# Nanobody substitutions against ribosomal protein uL18

The target was large ribosomal subunit protein uL18.

Target sequence: MISKPDKNKLRQKRHTRVRGKISGTTETPRLNVFRSNTNIYAQVIDDVTGTTLASASSLKLTGTKTEQAAEVGKLVAEAAKAKGVEEVVFDRGGYLYHGRVAALATAAREAGLKF

Starting nanobody (VHH), numbered sequentially along the chain: QVQLQESGGGLVQAGGSLRLSCAASGNVDSIAATGWYRQAPGKERELVASIVIDGFITYADSVKGRFTISRDNAKNTVYLQMNSLKPEDTAVYYCAAIDIRRVIINFYREEKYDYWGQGTQVTVSS

The predicted pose of the binder on its target:
């Protein structure tokens, strides 16, 4: 059997090493937001290891887009805290800090993440 | 470029009040959030309070219930009303702001703030 995990780890290691874009660490991971036309997604990422520590999405949620964004923020914060994460850096994903992005961020803070 | 100027510091007895002002000038439309930091002698700067352009407010636990941050958009000024002051509140207070173009945000991390004032001394005597 040819080992496949070494090539994937090597690729991820080179990717994380290449740039001044590394913004999260193991101690203060990056809370990242991605938004589609209909949904919003959040991840907490350790940029040093390339590991996703927590994630949440609006795929199964109801309510307004703003209400869904707030719930995603709460869910991702709760998942991150379950992994021992207390503080993050917020990557707003190139979106304005307004609307759904702001609602997500506010709910994550209210659920106990610091940023 | 944005310039920040603090005012309103001074000497006050414990239990007293002060109001700090942070007047912004220059490209003020580029401000996404404004915060107050303080630095006591021998200590690192710490967040006191912040206000985001859309109204979200954060306070340090040590000042919650005693300090109030507010914004007057017509004057491009952010205020810190400090009530029930304690000797432990003695510090240089700095106004700082985050540029709206900043992608990575953390109000608790001073290196995420793009603009800083010169500071104003607050001294609380017993």
């Amino acid at each position: 059997m040819i080992s496949k995990p070494d090539k994937n780890k090597l690729r991820q290691k080179r990717h994380t090493r290449v740039r001044g874009k590394i913004s999260g660490t193991t101690e203060t991971p990056r809370l990242n937001v991605f938004r589609s036309n209909t949904n919003i997604y959040a991840q907490v990422i350790d940029d040093v290891t390339g590991t996703t520590l927590a994630s949440a999405s609006s795929l199964k949620l109801t309510g307004t887009k703003t209400e869904q964004a707030a719930e995603v923020g709460k869910l991702v914060a709760e998942a991150a805290k379950a992994k021992g994460v207390e503080e993050v850096v917020f990557d707003r994903g190139g979106y304005l800090y307004h609307g759904r992005v702001a609602a997500l961020a506010t709910a994550a803070r209210e659920a106990g993440l610091k940023f | 470029q944005v310039q920040l100027q603090e005012s309103g510091g001074g000497l006050v007895q414990a239990g007293g009040s002060l109001r700090l002002s942070c007047a912004a000038s220059g490209n003020v439309d580029s401000i996404a959030a404004t915060g107050w930091y303080r630095q006591a002698p021998g200590k690192e700067r710490e967040l006191v309070a912040s206000i985001v352009i859309d109204g979200f407010i954060t306070y340090a636990d040590s000042v919650k219930g005693r300090f109030t941050i507010s914004r007057d958009n017509a004057k491009n000024t952010v205020y810190l009303q400090m009530n029930s002051l304690k000797p432990e509140d003695t510090a240089v207070y700095y106004c700082a702001a985050i540029d709206i173009r900043r992608v990575i945000i953390n109000f608790y991390r001073e290196e995420k703030y793009d603009y800083w004032g010169q500071g104003t001394q607050v001294t609380v005597s017993s």

All structures and outcomes here came from computational prediction, and none was measured in an experiment.

## Trial 1: Val103 to Gly

Substituting Val103 to Gly gave a variant predicted to underperform the starting design, which remained the running best. In CDR3, Val103 had made a backbone-to-backbone hydrogen bond with target Arg92. The variant could not be placed reliably. Glycine can form the same bond, so its flexibility may have unsettled the loop.

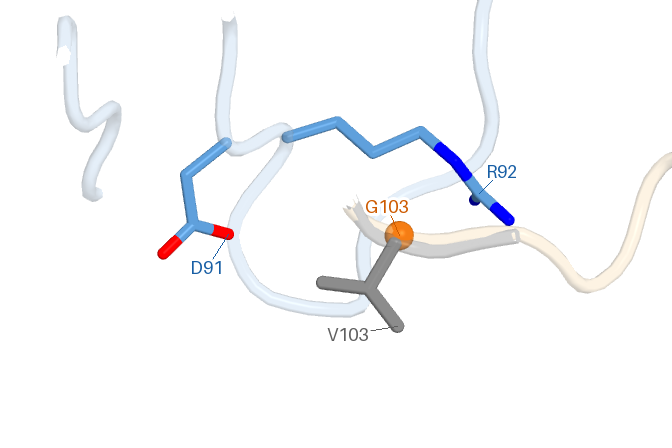
Val103 to Gly, with the old side chain in gray, the new residue in orange, and target Asp91 and Arg92 in blue. Each close-up shows one of several predicted models, with close polar atoms joined by dashes; the discussion ignores those that don't recur across predictions.

## Trial 2: Arg109 to Tyr

When it came to Arg109 to Tyr, predicted binding got far worse, and arginine stayed. The binder's Arg109, in CDR3, had formed a salt bridge with target Glu87. Neutral tyrosine cannot replace that charge pairing, which may explain why no dependable complex emerged.

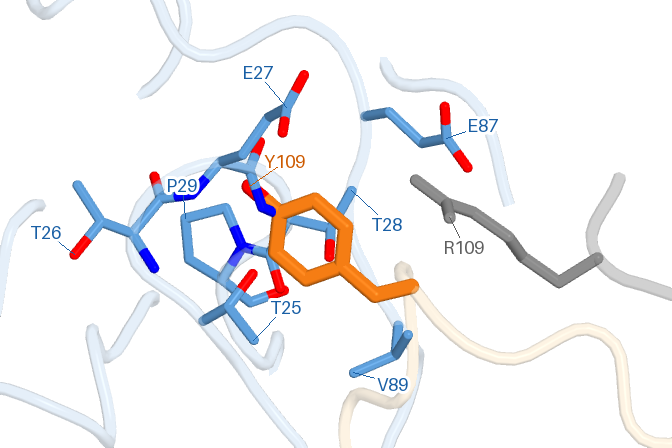
Binder Arg109 to Tyr, overlaid on the earlier design's pose, near target Thr28, Glu87 and Val89.

## Trial 3: Asp54 to Tyr and Phe107 to Leu

The variant with Asp54 to Tyr and Phe107 to Leu showed far poorer predicted binding and was dropped. Asp54 in CDR2 had only grazed target Tyr97 and Ala102, while Phe107 in CDR3 had rested against target Arg109 and Phe115. The variant's placement was uncertain, and neither substitution could be blamed individually.

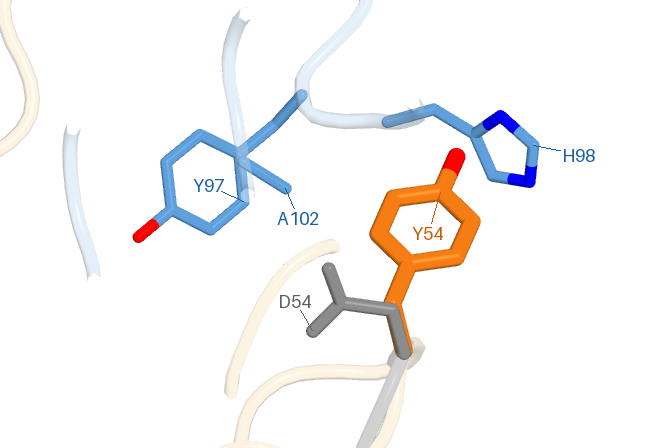
Asp54 to Tyr, overlaid on the earlier design's pose, with target Tyr97, His98 and Ala102.

## Trial 4: Arg102 to Trp

Computationally, the binder carrying Arg102 to Trp bound very unfavorably compared with the running best and was set aside. Arg102 in CDR3 had hydrogen-bonded through its backbone to target Arg92, whereas the variant had no clear binding mode. Tryptophan offers the same backbone, so that contact did not explain the loss.

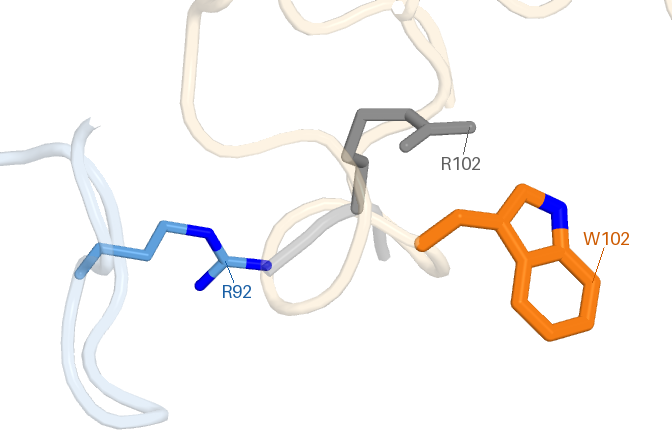
Arg102 to Trp, overlaid on the earlier design's pose, beside target Arg92.

## Trial 5: Phe107 to Lys and Tyr108 to Leu

With Phe107 to Lys and Tyr108 to Leu, modelled binding suffered greatly, and neither was kept. Both CDR3 rings had touched target Phe115, with Phe107 also reaching target Arg109 and Tyr108 reaching target Lys114. No reliable arrangement was found afterward. The target's arginine may have repelled the new lysine, though the paired change left that unresolved.

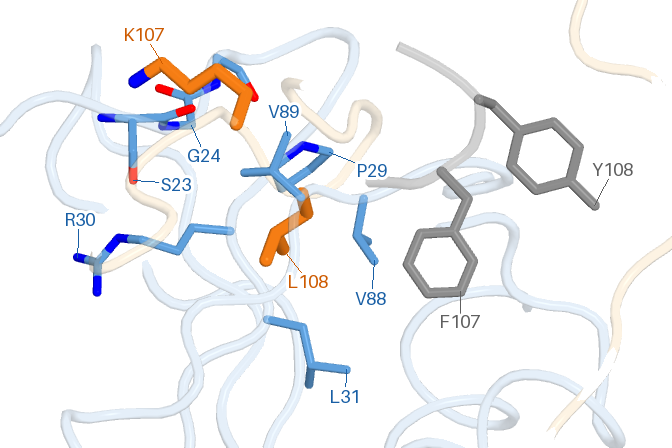
Phe107 to Lys and Tyr108 to Leu, overlaid on the earlier design's pose, with target Ser23, Arg30, Val88 and Val89.

## Trial 6: Ala32 to Leu and Phe56 to Tyr

If Ala32 to Leu and Phe56 to Tyr were made, the prediction indicated, binding would probably improve. This variant became the running best. Ala32 in CDR1 had lacked a consistent partner, but the longer leucine reached target Tyr97, a ring well suited to nonpolar contact. Tyr56 in CDR2 lay against target Thr106 and Arg109, as phenylalanine had. This trial alone could not divide the credit.

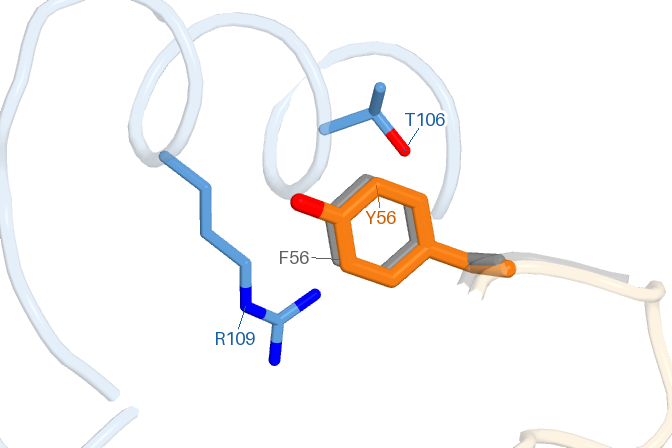
Phe56 to Tyr, with target Thr106 and Arg109.

## Trial 7: Val103 to Glu

Val103 to Glu outperformed the running best in the prediction and was carried forward. Glutamate preserved the backbone bond to target Arg92 and added a salt bridge to it, a hydrogen bond to the backbone of target Gly94, and contact with target Val18. Binder Ile105 also settled against Arg92. These gains apparently outweighed placing a negative charge near target Asp91.

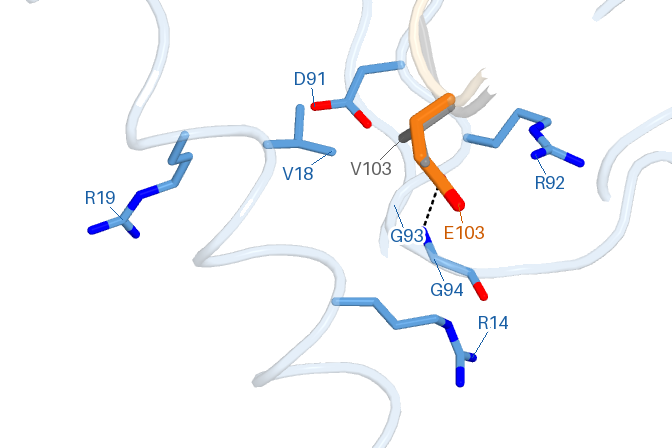
Val103 to Glu, with target Val18, Asp91, Arg92 and Gly94.

## Trial 8: Phe107 to Asp

For Phe107 to Asp, computed binding got much worse, so the running best stood. The ring had leaned on target Arg109 and Phe115, and the variant could not be positioned with confidence. Although aspartate can pair with arginine, this site seemed to prefer a nonpolar side chain, perhaps because shielding a charge from water is costly.

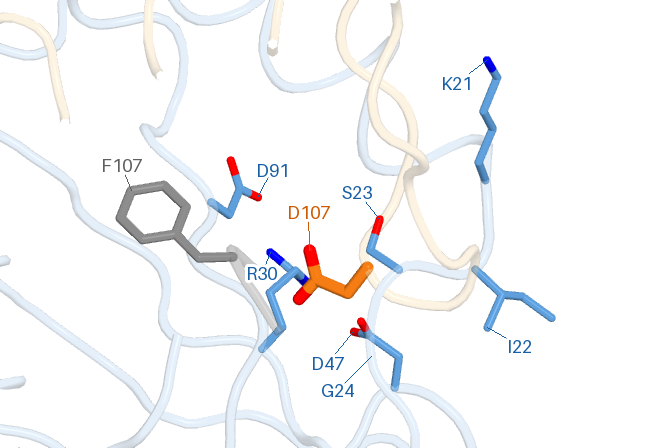
Phe107 to Asp, overlaid on the earlier design's pose, with target Ile22, Ser23, Arg30 and Asp91.

## Trial 9: Tyr56 to Phe

The Tyr56 to Phe variant showed essentially unchanged predicted binding, and tyrosine stayed. Either ring contacted target Thr106 and Arg109, so the hydroxyl appeared dispensable. That pointed to Leu32 as the likely source of the gain in trial 6.

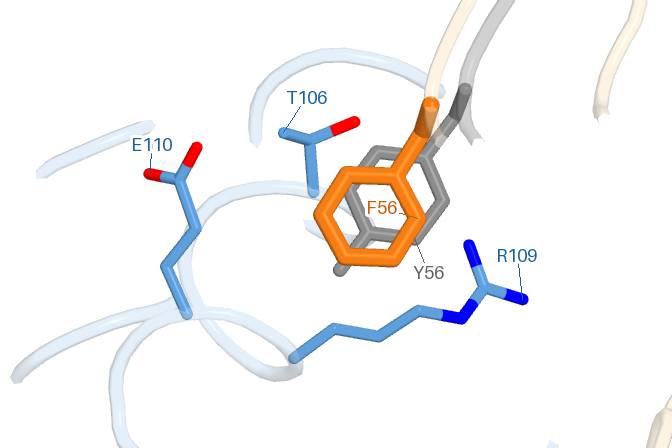
Tyr56 to Phe, with target Thr106, Arg109 and Glu110.

## Trial 10: Tyr108 to Arg and Lys112 to Tyr

Computationally, the binder carrying Tyr108 to Arg and Lys112 to Tyr bound far more favorably than the running best and replaced it. Arg108 kept the contacts with target Lys114 and Phe115, and position 112, also in CDR3, still only brushed target Val89.

Elsewhere, binder Asp54 gained packing against target Ala102, as did Phe107 against target Tyr97, while Ile105 lost packing against target Phe90, Arg92 and Tyr97. These mixed shifts neither explained so large a gain nor showed which substitution drove it.

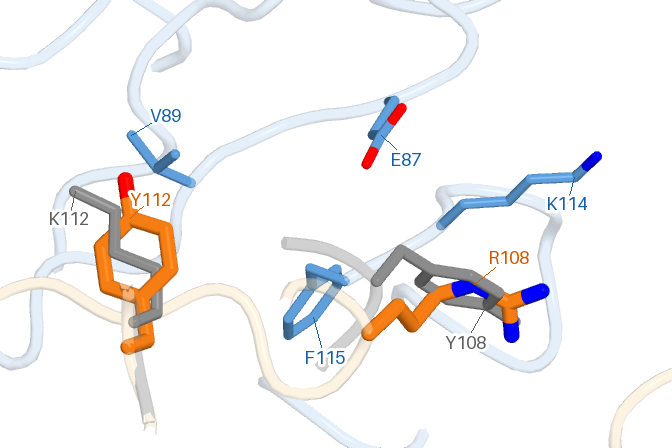
Tyr108 to Arg and Lys112 to Tyr, with target Glu87, Val89, Lys114 and Phe115.

## Trial 11: Arg109 to Ala

On changing binder Arg109 to Ala, predicted binding suffered, and arginine was retained. Alanine lost the salt bridge to target Glu87 and found no lasting contact, while binder Phe107 slipped off the target's own Arg109. Together with trial 2, this suggested that a positive charge opposite Glu87 mattered.

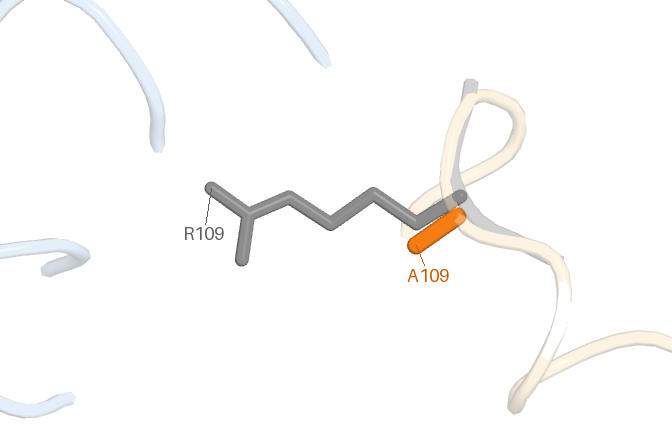
Binder Arg109 to Ala, with the old binder overlaid on the new pose and no target residue near enough to draw.

## Trial 12: Tyr112 to Ala

Making Tyr112 to Ala was expected to compromise binding, and it was not adopted. A faint contact with target Val89 gave way to one with target Ile22. Binder Asp54 lost target Tyr97 and Ala102, Ile104 traded target Ser23 for Ile22, and binder Arg101 and Arg109 picked up target Arg92 and Thr28, respectively. Tyrosine may therefore have helped position the binder despite little direct contact.

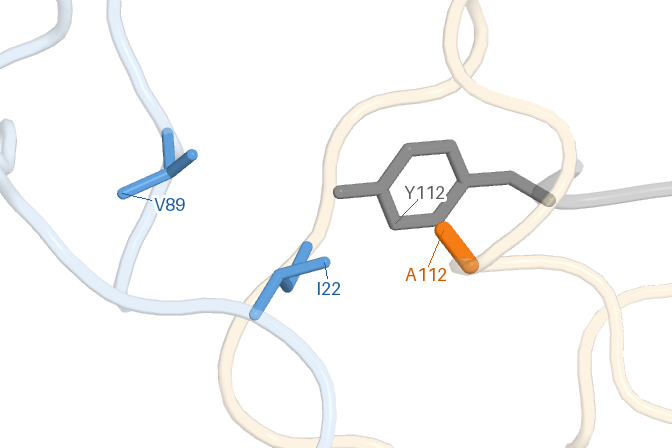
Tyr112 to Ala, with target Ile22 and Val89.

## Trial 13: Leu32 to Ile and Ile104 to Asn

The variant with Leu32 to Ile and Ile104 to Asn showed much poorer modelled binding and was discarded. Position 32 still met target Tyr97. In CDR3, Asn104 kept isoleucine's contacts with target Val89 and Asp91 but exchanged target Ser23 for a hydrogen bond to the backbone of target Ile22. Binder Glu103 lost its bond to target Gly94. Polarity at 104 was a plausible cost, though the altered branching at 32 could also have contributed.

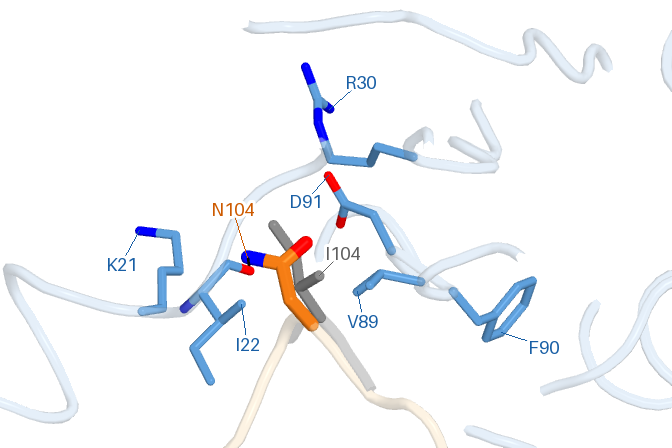
Ile104 to Asn, with the old binder overlaid on the new pose, near target Ile22, Val89 and Asp91.

## Trial 14: Leu32 to Gly and Arg108 to Tyr

In the computation, the binder carrying Leu32 to Gly and Arg108 to Tyr bound far less favorably than the running best, which stood. Glycine could not reach target Tyr97, while Tyr108 maintained contact with target Lys114 and Phe115. Binder Asp54 and Phe107 also left Tyr97, and Asp54 lost target Ala102, although Ile105 regained packing against target Phe90. Uncovering Tyr97 may have been costly, but neither substitution was tested alone.

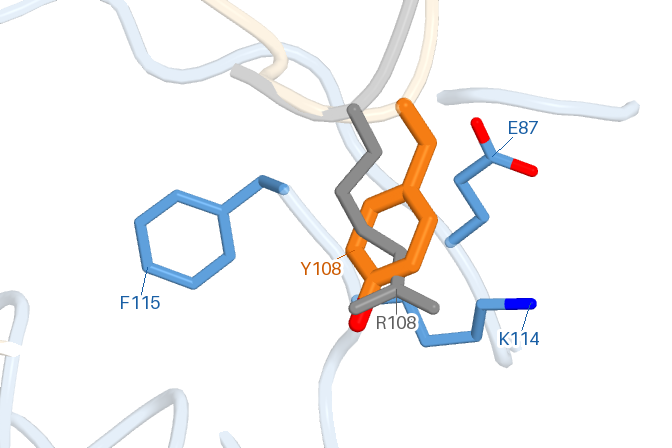
Arg108 to Tyr, with target Glu87, Lys114 and Phe115.

## Trial 15: Ile104 to Asp

With Ile104 to Asp, predicted binding suffered, and isoleucine remained. Aspartate still touched target Ser23 and Val89 and added a hydrogen bond to Ser23, but it put a negative charge beside target Asp91, where isoleucine had packed. Binder Phe107 also lost target Arg109. Repulsion and reduced nonpolar surface probably outweighed the new bond.

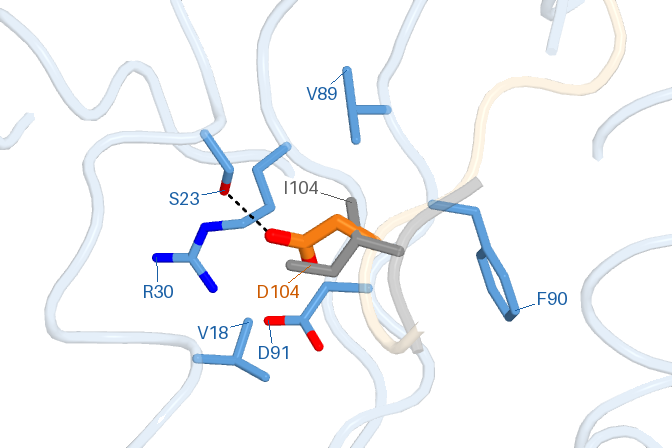
Ile104 to Asp, with target Ser23, Val89 and Asp91.

## Trial 16: Ile104 to Tyr and Ile105 to Leu

Making Ile104 to Tyr and Ile105 to Leu was expected to leave binding about the same, and the running best stayed. Tyr104 kept target Ser23 and Asp91, gave up Val89, and reached target Arg19, Ile22 and Arg30, hydrogen-bonding to the Arg19 backbone. Leu105 preserved the backbone bond to target Phe90 and added packing against it and target Tyr97.

Binder Arg101 and Glu103 gained bonds to target Arg92 and Gly93, respectively, but Asp54 lost target Tyr97 and Phe107 lost target Arg109. The gains and losses apparently cancelled.

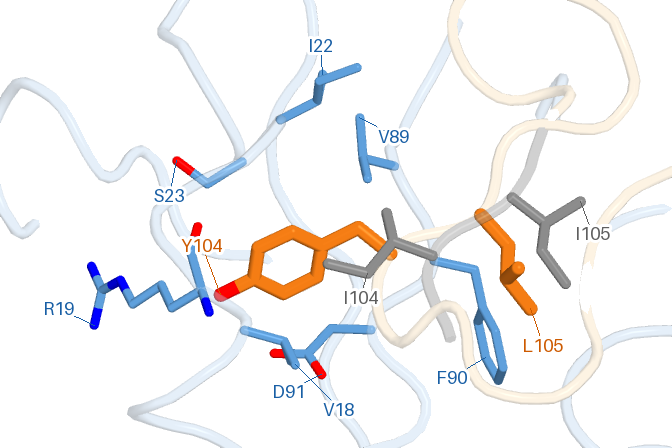
Ile104 to Tyr and Ile105 to Leu, with target Arg19, Ile22, Ser23, Phe90 and Asp91.

## Trial 17: Phe107 to Val

Phe107 to Val was predicted to outperform the running best and was kept. The ring had contacted target Tyr97, Arg109 and Phe115, whereas valine only skimmed the latter two. Binder Ile105 regained packing against target Phe90, and Arg108 lost target Phe115. The reduced contact at 107 did not explain the gain, though a smaller nonpolar residue may have let the loop sit more comfortably.

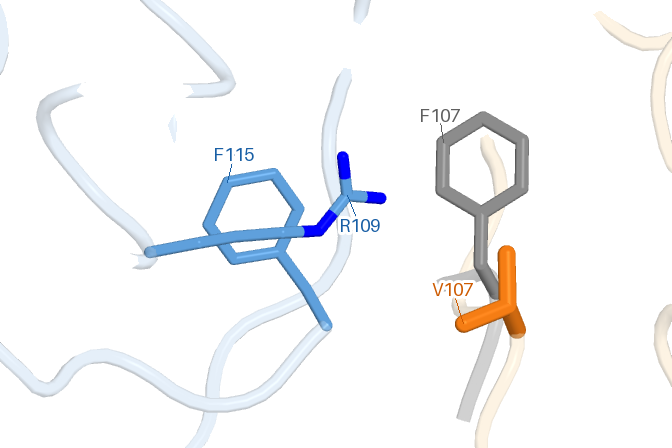
Phe107 to Val, with the old binder overlaid on the new pose, beside target Arg109 and Phe115.

## The final design and what the predictions favored

The trial 17 variant was the overall best, with far better predicted binding than the start and a confidently modelled interface. It carried Ala32 to Leu, Phe56 to Tyr, Val103 to Glu, Phe107 to Val, Tyr108 to Arg and Lys112 to Tyr.

Final sequence: QVQLQESGGGLVQAGGSLRLSCAASGNVDSILATGWYRQAPGKERELVASIVIDGYITYADSVKGRFTISRDNAKNTVYLQMNSLKPEDTAVYYCAAIDIRREIINVRREEYYDYWGQGTQVTVSS

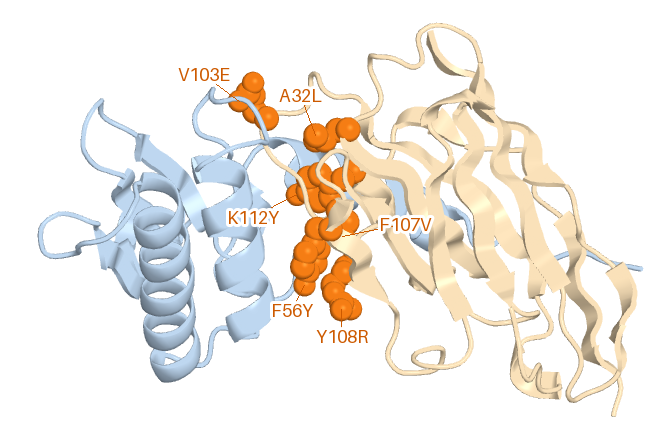
The final complex, with the target pale blue, the binder pale orange, and side chains that differ from the start as orange spheres.

CDR3 carried most of the interface. The backbones of Ile100, Arg102 and Glu103 bonded to target Arg92, and that of Ile105 to target Phe90, while Asn106 bonded to target Glu87 and Val88. From the other loops, Leu32, Val52 and Asp54 gathered around target Tyr97.

The predictions favored leucine at binder position 32, with either phenylalanine or tyrosine at 56. In CDR3 they favored glutamate at 103, whose bond to target Gly94 persisted in the final model although its salt bridge did not. They also favored a bulky, largely nonpolar residue at 104, a small nonpolar one at 107, arginine at 109 facing target Glu87, and Arg108 together with Tyr112. They disfavored tryptophan at 102, glycine at 103, aspartate at 104 or 107, loss of the positive charge at 109, and trimming 112 to alanine.